Variants of a nanobody against the RQC P-site tRNA stabilizing factor

The starting design is a 119-residue nanobody with no reliably predicted position on its target, the RQC P-site tRNA stabilizing factor from the Terrabacteria group. All structures and binding outcomes here come from computation, and none is measured in the lab.

Target sequence: MRVDKFLKVSRLIKRRTVANDAADAGRISVNGRVVKASYDVKIGDVIEIAFGGKTVQARVLSLDESPRKENAGEMYELL

Starting nanobody: QWQLVESGGGLVQAGGSLRLSCTASGFADPVDVFGWYRQTAGNEREWVAFIFDGGIAIYADSVKGRFTISRDNAKNTVYLQMNSLKPEDTAVYYCAADRWSPRNDALYWGQGTPVTVSS

The predicted pose of the binder on its target:
């Protein structure tokens, strides 16, 4: 699953275009490496989102392409 | 012209509550991420919480269970509800905003609102 799609379907980022823009701005890293929006994430990957000199870390727990709204937050574990 | 204006700070006794607000003005669209930071004298700014445009909130360990961040996208406003306040929560609290864009990674900061928690 592309990282921009993952961020949207997991509801970490509401709009896919915003997730794509964040990756293009170098704000998205996976396992310590800055990635493009097209990067394929795997279960166990640690996604980092940069904000204000702080990174938010989320471990990928599932890659359900069509999660129910109430289950979207279960796709990752905040670290 | 972006502007962030914090309010709601003040003096409160330990165990008390305060609600901070920060309104972003000069924006056509809601910001992508709001955050709260705090700073004590002689220390670096410490991250407290942030909230994504979808409403997902993330907290520093020191405030989990006591603070709640929320946002009202119609008013382009972020809130921080601070409960069970402790003297160590004494700081200047700063609102931060970010708009994720390929051309602009600049952060916007408010002026800060002081919070004092007395024992």
């Amino acid at each position: 699953m592309r990282v921009d799609k993952f961020l949207k379907v997991s509801r970490l980022i509401k709009r896919r275009t915003v997730a794509n823009d964040a990756a293009d701005a170098g704000r998205i890293s996976v396992n310590g490496r800055v990635v493009k929006a097209s990067y394929d994430v795997k279960i166990g990957d640690v996604i980092e989102i940069a904000f204000g000199g702080k990174t938010v870390q989320a471990r990928v727990l599932s890659l359900d392409e069509s999660p129910r709204k109430e289950n979207a937050g279960e796709m990752y574990e905040l670290l | 012209q972006w502007q962030l204006v914090e309010s709601g700070g003040g003096l409160v006794q330990a165990g008390g509550s305060l609600r901070l607000s920060c309104t972003a003005s000069g924006f056509a669209d809601p910001v992508d991420v709001f955050g709260w930071y705090r700073q004590t004298a002689g220390n670096e700014r410490e991250w407290v919480a942030f909230i994504f445009d979808g409403g997902i909130a993330i907290y520093a360990d020191s405030v989990k269970g006591r603070f709640t961040i929320s946002r009202d996208n119609a008013k382009n406003t972020v809130y921080l509800q601070m409960n069970s306040l402790k003297p160590e929560d004494t700081a200047v609290y700063y609102c931060a905003a970010d708009r994720w864009s390929p051309r602009n990674d600049a952060l916007y900061w408010g002026q800060g609102t002081p919070v004092t928690v007395s024992s």

Residues are numbered sequentially along each chain, without an antibody numbering scheme. Each mutant is made from and compared with the parent, meaning the best design at that point.

Q: Does V33I give the nanobody better predicted affinity than the parent has?

A: No, predicted affinity is about equal. Isoleucine adds one carbon to a branched, hydrophobic side chain in CDR1. Neither version settles into a definite pose, so there are no contacts to compare, and valine stays.

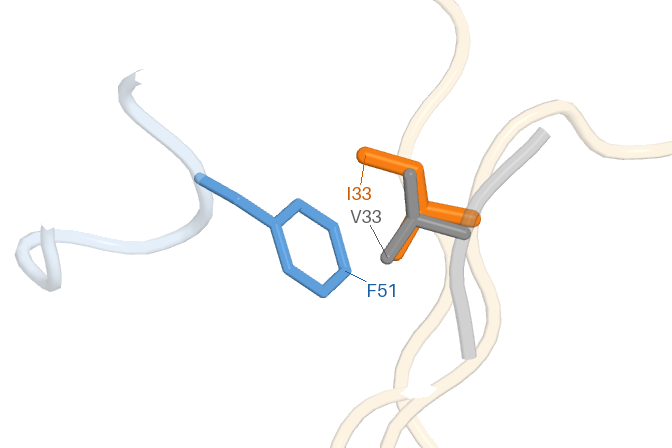
V33I is shown with target F51, with the old side chain gray, the new one orange and the target blue. These views use one predicted model apiece and draw its polar contacts as dashes; some don't hold up in repeat predictions, and the text doesn't count them.

Q: What is the expected binding outcome of I58L relative to the parent?

A: Binding is likely comparable. The new leucine in CDR2 rests against target V56, whereas the parent's isoleucine cannot be placed reliably. The two hydrophobic side chains are a reasonable match, but the contact brings no clear gain and the change is dropped.

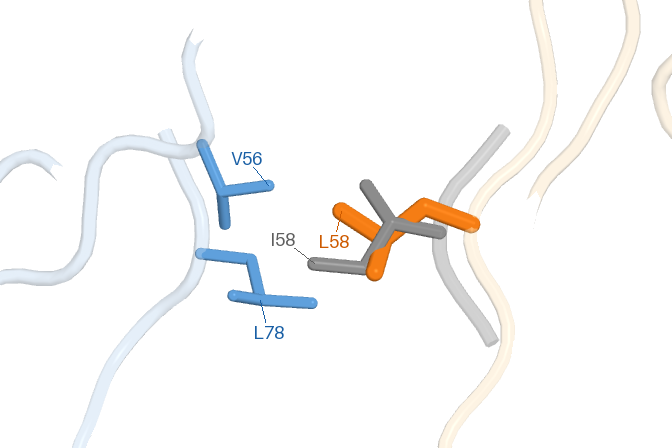
I58L is shown with target V56 and L78.

Q: True or false: D53Y/W100Q/L107T makes very little difference to predicted binding?

A: False; predicted binding deteriorates. CDR2 trades an acid for an aromatic ring, while two hydrophobic CDR3 residues become smaller and polar. Losing nonpolar surface could matter, but neither design has a dependable pose, and no single change can be blamed. The parent stays.

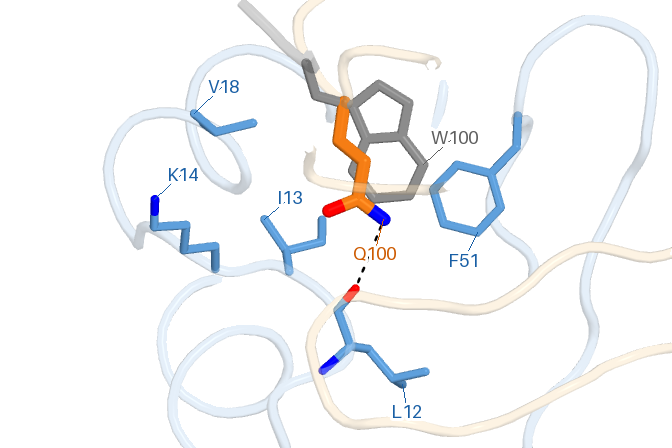
W100Q is shown with target L12, I13, K14, V18 and F51, with the old binder laid onto the new pose.

Q: Is F52R/I58D/A106Y predicted to give better affinity than the parent has?

A: No, predicted affinity is poorer. Two hydrophobic CDR2 residues become charged, and a small CDR3 alanine becomes a bulky tyrosine. Charges are costly to bury without partners, which is one possible reason, though there are no trustworthy contacts before or after to support it. All three changes are set aside.

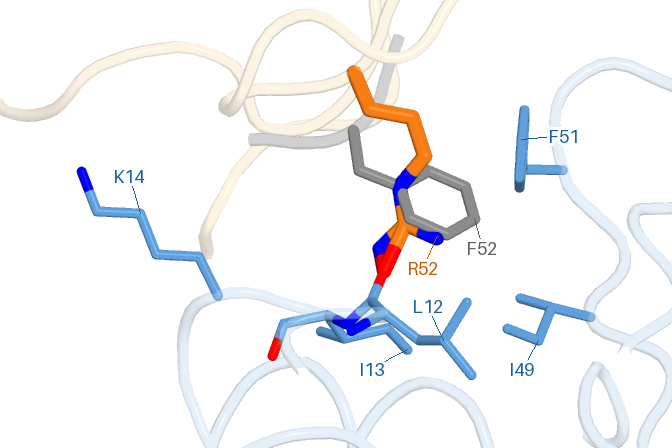
F52R is shown with target L12, I13, K14, I49 and F51.

Q: How is F34L/I58A/N104D expected to bind relative to the parent?

A: It is likely comparable. Unlike the parent, this mutant can be placed on the target, with A58 in its CDR2 just grazing target F51 and V56. Neither L34 in CDR1 nor D104 in CDR3 makes a lasting contact. The new residues appear to offer the target little, and they are not kept.

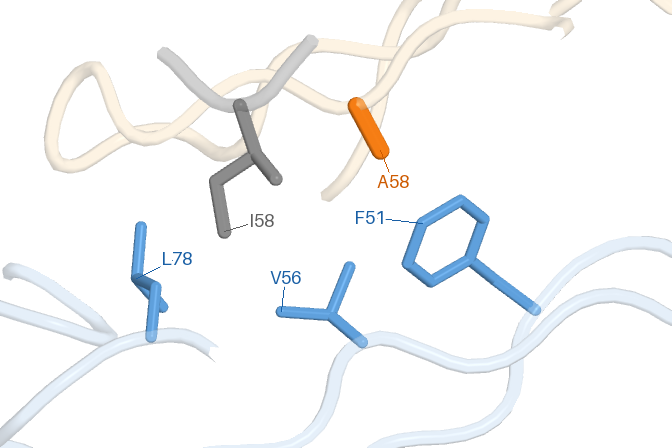
I58A is shown with target F51, V56 and L78.

Q: True or false: compared with the parent, L107Y changes modelled binding very little?

A: True. Tyrosine brings a ring and a hydroxyl group to this CDR3 position, but the nanobody's placement is uncertain with either residue. Leucine stays.

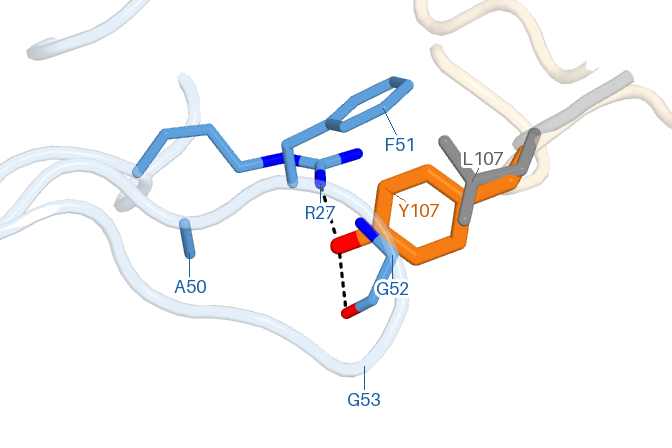
L107Y is shown with target R27, A50, F51, G52 and G53.

Q: Does F50M improve on the parent's computed affinity?

A: No, computed affinity is about equal. A rigid aromatic ring in CDR2 becomes a flexible side chain that is still hydrophobic. Neither design docks in a well-defined way, so contacts cannot explain the result, and phenylalanine remains.

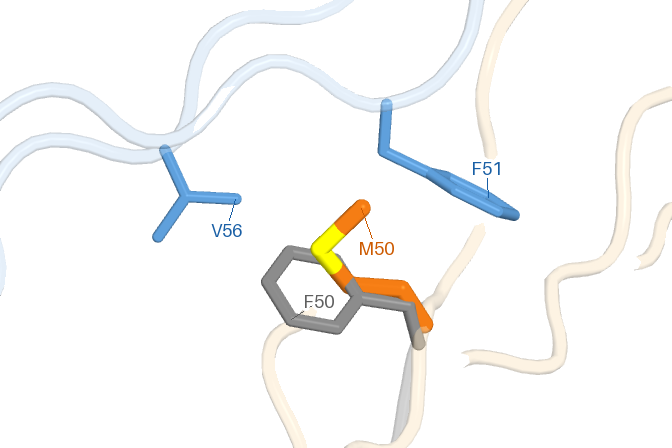
F50M is shown with target F51 and V56.

Q: What binding outcome is expected for D105E?

A: Binding is likely similar to the parent's. Glutamate keeps the negative charge in CDR3 and holds it one carbon farther out. The pose is unresolved before and after, and the starting design remains the parent.

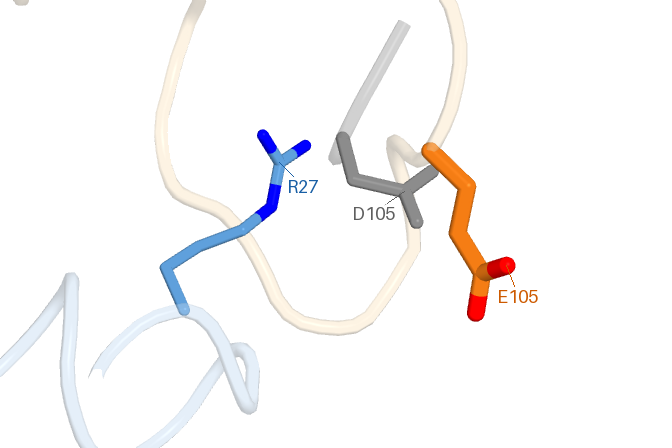
D105E is shown with target R27.

Q: True or false: D29E/R99W/P102L leaves predicted binding nearly unchanged?

A: False; predicted binding improves greatly. The nanobody goes from an uncertain placement to a defined one, in which W99 and L102 of CDR3 both form backbone hydrogen bonds to target R27. E29 in CDR1 has no consistent contact with the target.

Because these are backbone bonds, the new side chains may act through the shape of the loop. Replacing proline frees the backbone, and removing the binder's arginine may ease repulsion from the positively charged target R27. The changes arrive together, so none can take the credit alone. This mutant becomes the parent.

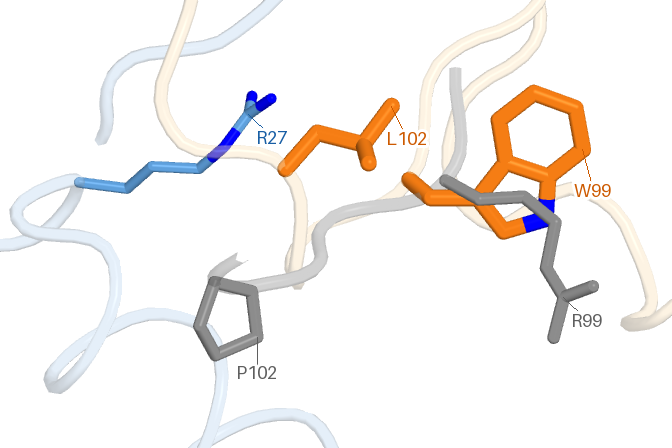
P102L and R99W are shown with target R27, with the old binder laid onto the new pose.

Q: Does F50Y give better predicted affinity than this parent has?

A: No, predicted affinity is far poorer. In the parent, F50 of CDR2 lies against target F51 and K54; with tyrosine, the nanobody loses its defined pose. The only addition is a hydroxyl group, which may crowd the site or be buried without a hydrogen-bond partner. Phenylalanine stays.

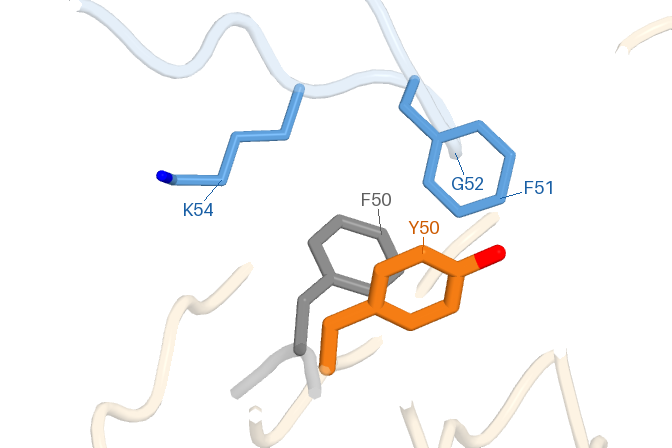
F50Y is shown with target F51, G52 and K54.

Q: What is the expected effect of W100V on binding?

A: Binding is likely to be severely impaired. The parent's W100, in CDR3, nestles among target I13, V18, A22, I49 and F51 and makes a backbone hydrogen bond to target R27. The valine mutant has no reliable placement. Valine is hydrophobic too, but is probably much too small to cover the patch that tryptophan's double ring spans. Tryptophan is retained.

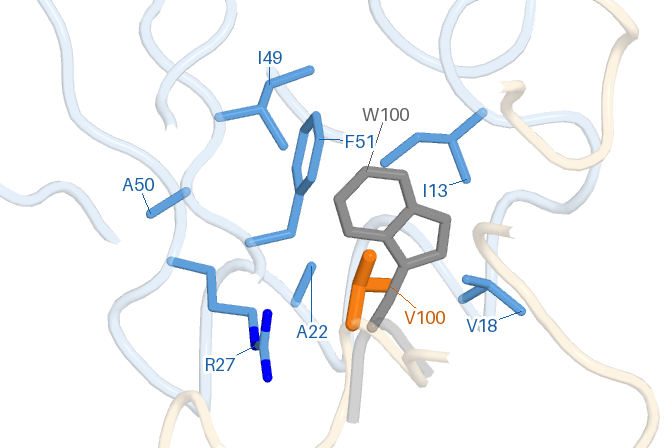
W100V is shown with target I13, V18, A22, R27, I49, A50 and F51.

Q: True or false: D32E/S101V/R103Y has very little effect on computed binding?

A: False; computed binding deteriorates sharply. In the parent, D32 of CDR1 brushes target V18. In CDR3, S101 lightly touches target D21 and A25, and R103 leans on target A25. The mutant can no longer be placed with confidence.

These contacts all lie along a target helix, where a longer acid, a nonpolar branch or a stiff ring may fit poorly. The effects cannot be separated, and the parent stays.

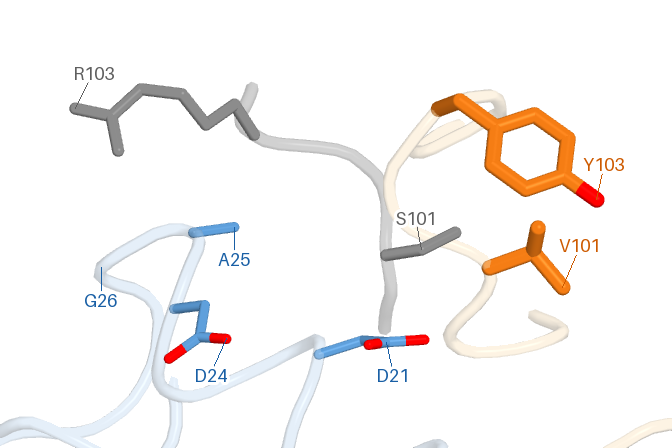
S101V and R103Y are shown with target D21, D24, A25 and G26.

Q: Does D32M give the nanobody better modelled affinity?

A: No, modelled affinity is much poorer. Methionine might seem a suitable neighbor for hydrophobic target V18, which the binder's D32 only skims, yet the pose becomes uncertain. So light a contact does not explain so large a loss. The short aspartate may help shape CDR1, or there may be little room for a longer side chain. Aspartate stays.

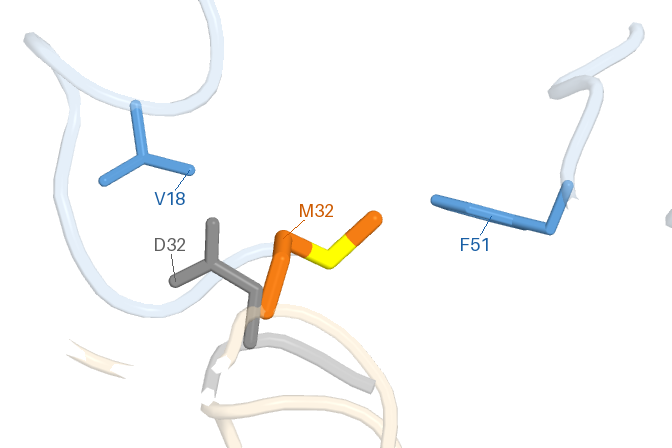
D32M is shown with target V18 and F51.

Q: How is I56L expected to affect binding relative to the parent?

A: Binding is likely improved. Isoleucine at this CDR2 position sits against target L12, while leucine meets target L78 instead. The two side chains have the same size and similar hydrophobicity, but leucine branches one carbon farther from the backbone, so the gain plausibly comes from a better fit in shape. I56L is carried forward.

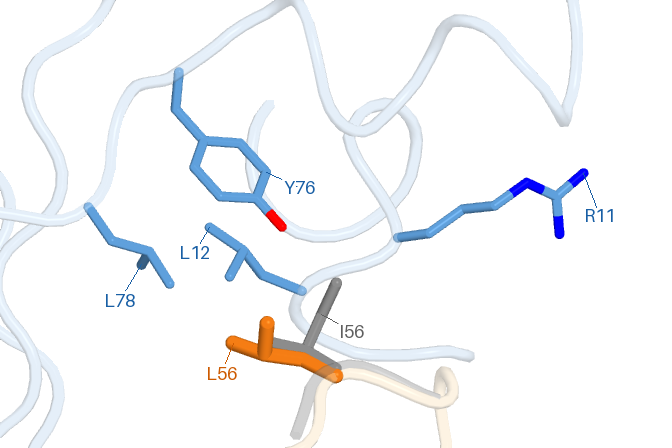
I56L is shown with target R11, L12, Y76 and L78.

Q: True or false: in the present parent, V33I changes predicted binding very little?

A: False; predicted binding improves. Both valine and isoleucine at this CDR1 position press against target F51, and the extra carbon probably fills the space beside that ring more fully. The same change makes little difference in the starting design, which suggests that a small packing adjustment pays off only once the pose is established. This mutant becomes the parent.

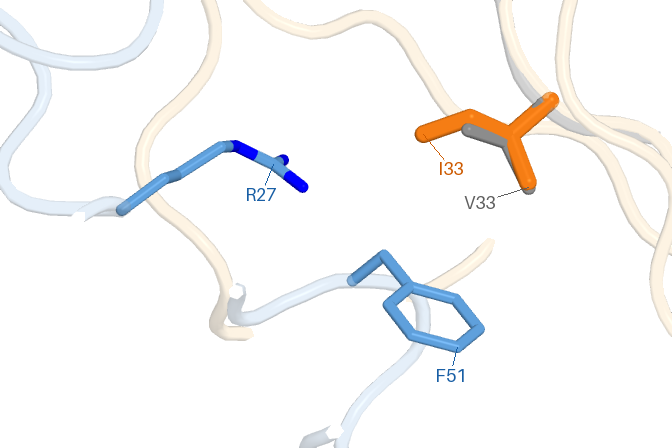
V33I is shown with target R27 and F51.

Q: Is L56T expected to give better affinity than the parent has?

A: No, expected affinity is far poorer. The binder gives up leucine's contact with target L78, while threonine lies against target L12 and forms a hydrogen bond to target Y76. That bond apparently cannot make up for the lost hydrophobic packing. Threonine and isoleucine both branch next to the backbone, both contact target L12, and both fare worse than leucine, which stays.

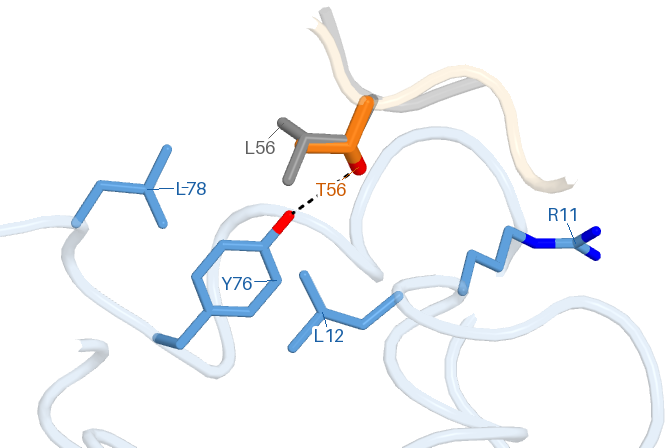
L56T is shown with target R11, L12, Y76 and L78.

Q: What is the expected binding outcome of D53I?

A: Binding is likely to be greatly impaired. D53 in CDR2 rests against target K14 and forms a hydrogen bond to its backbone, and the acid's charge also suits a neighboring lysine. Isoleucine's side chain cannot make that bond and keeps no stable contact with the target. In CDR3, R103 also loses its contact with target A25, suggesting that the disturbance spreads across the interface. The parent is retained.

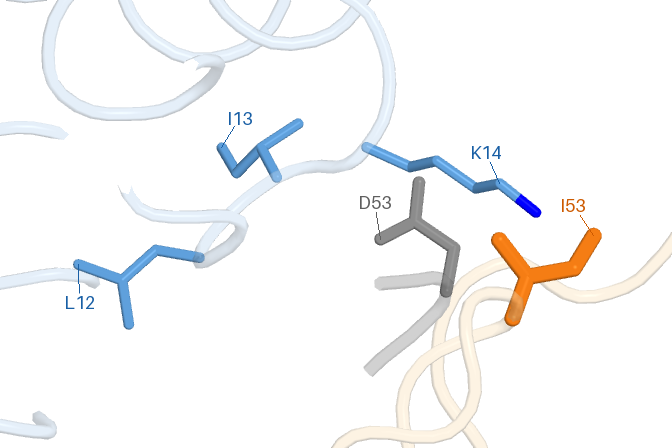
D53I is shown with target L12, I13 and K14.

The best design overall carries D29E/V33I/I56L/R99W/P102L. Its interface is modelled with confidence, and it is predicted to bind far better than the starting nanobody.

Final sequence: QWQLVESGGGLVQAGGSLRLSCTASGFAEPVDIFGWYRQTAGNEREWVAFIFDGGLAIYADSVKGRFTISRDNAKNTVYLQMNSLKPEDTAVYYCAADWWSLRNDALYWGQGTPVTVSS

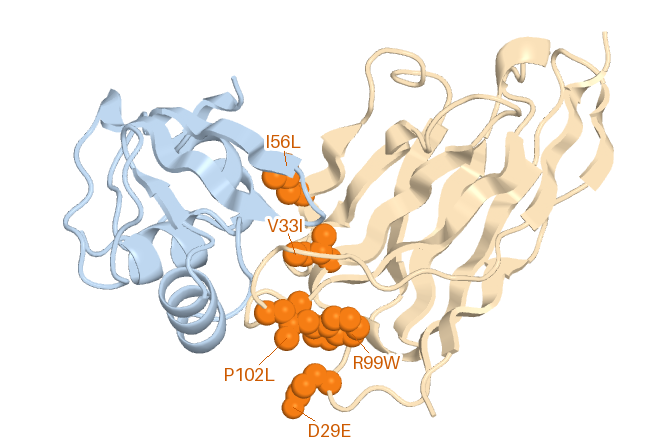
The whole final complex is shown with the target pale blue, the binder pale orange and the side chains that differ from the start as orange spheres.

The predictions favor a binder that covers the hydrophobic surface around target F51 with closely fitting side chains. Binder W100 spans the patch from that ring to target V18 and A22, while binder I33, F50, F52 and I58 also lie against the ring. Leucine at binder position 56 extends the coverage to target L78.

Polar contacts appear to hold this packing in place. Target R27 takes backbone hydrogen bonds from binder W99, W100 and L102 and forms a salt bridge with binder D98, while a short acid at binder position 53 engages target K14. Binder Y37 and D98 bond to the backbone of target G52, and binder W47 lies along target K54, although no mutant tests these three residues.

Once this pose is established, the predictions argue against a small side chain at binder position 100, an added hydroxyl at 50, a small polar residue at 56, and hydrophobic replacements for the aspartates at 32 and 53. They favor keeping the large aromatic residues and polar contacts while making small adjustments to the shape of the hydrophobic side chains around them.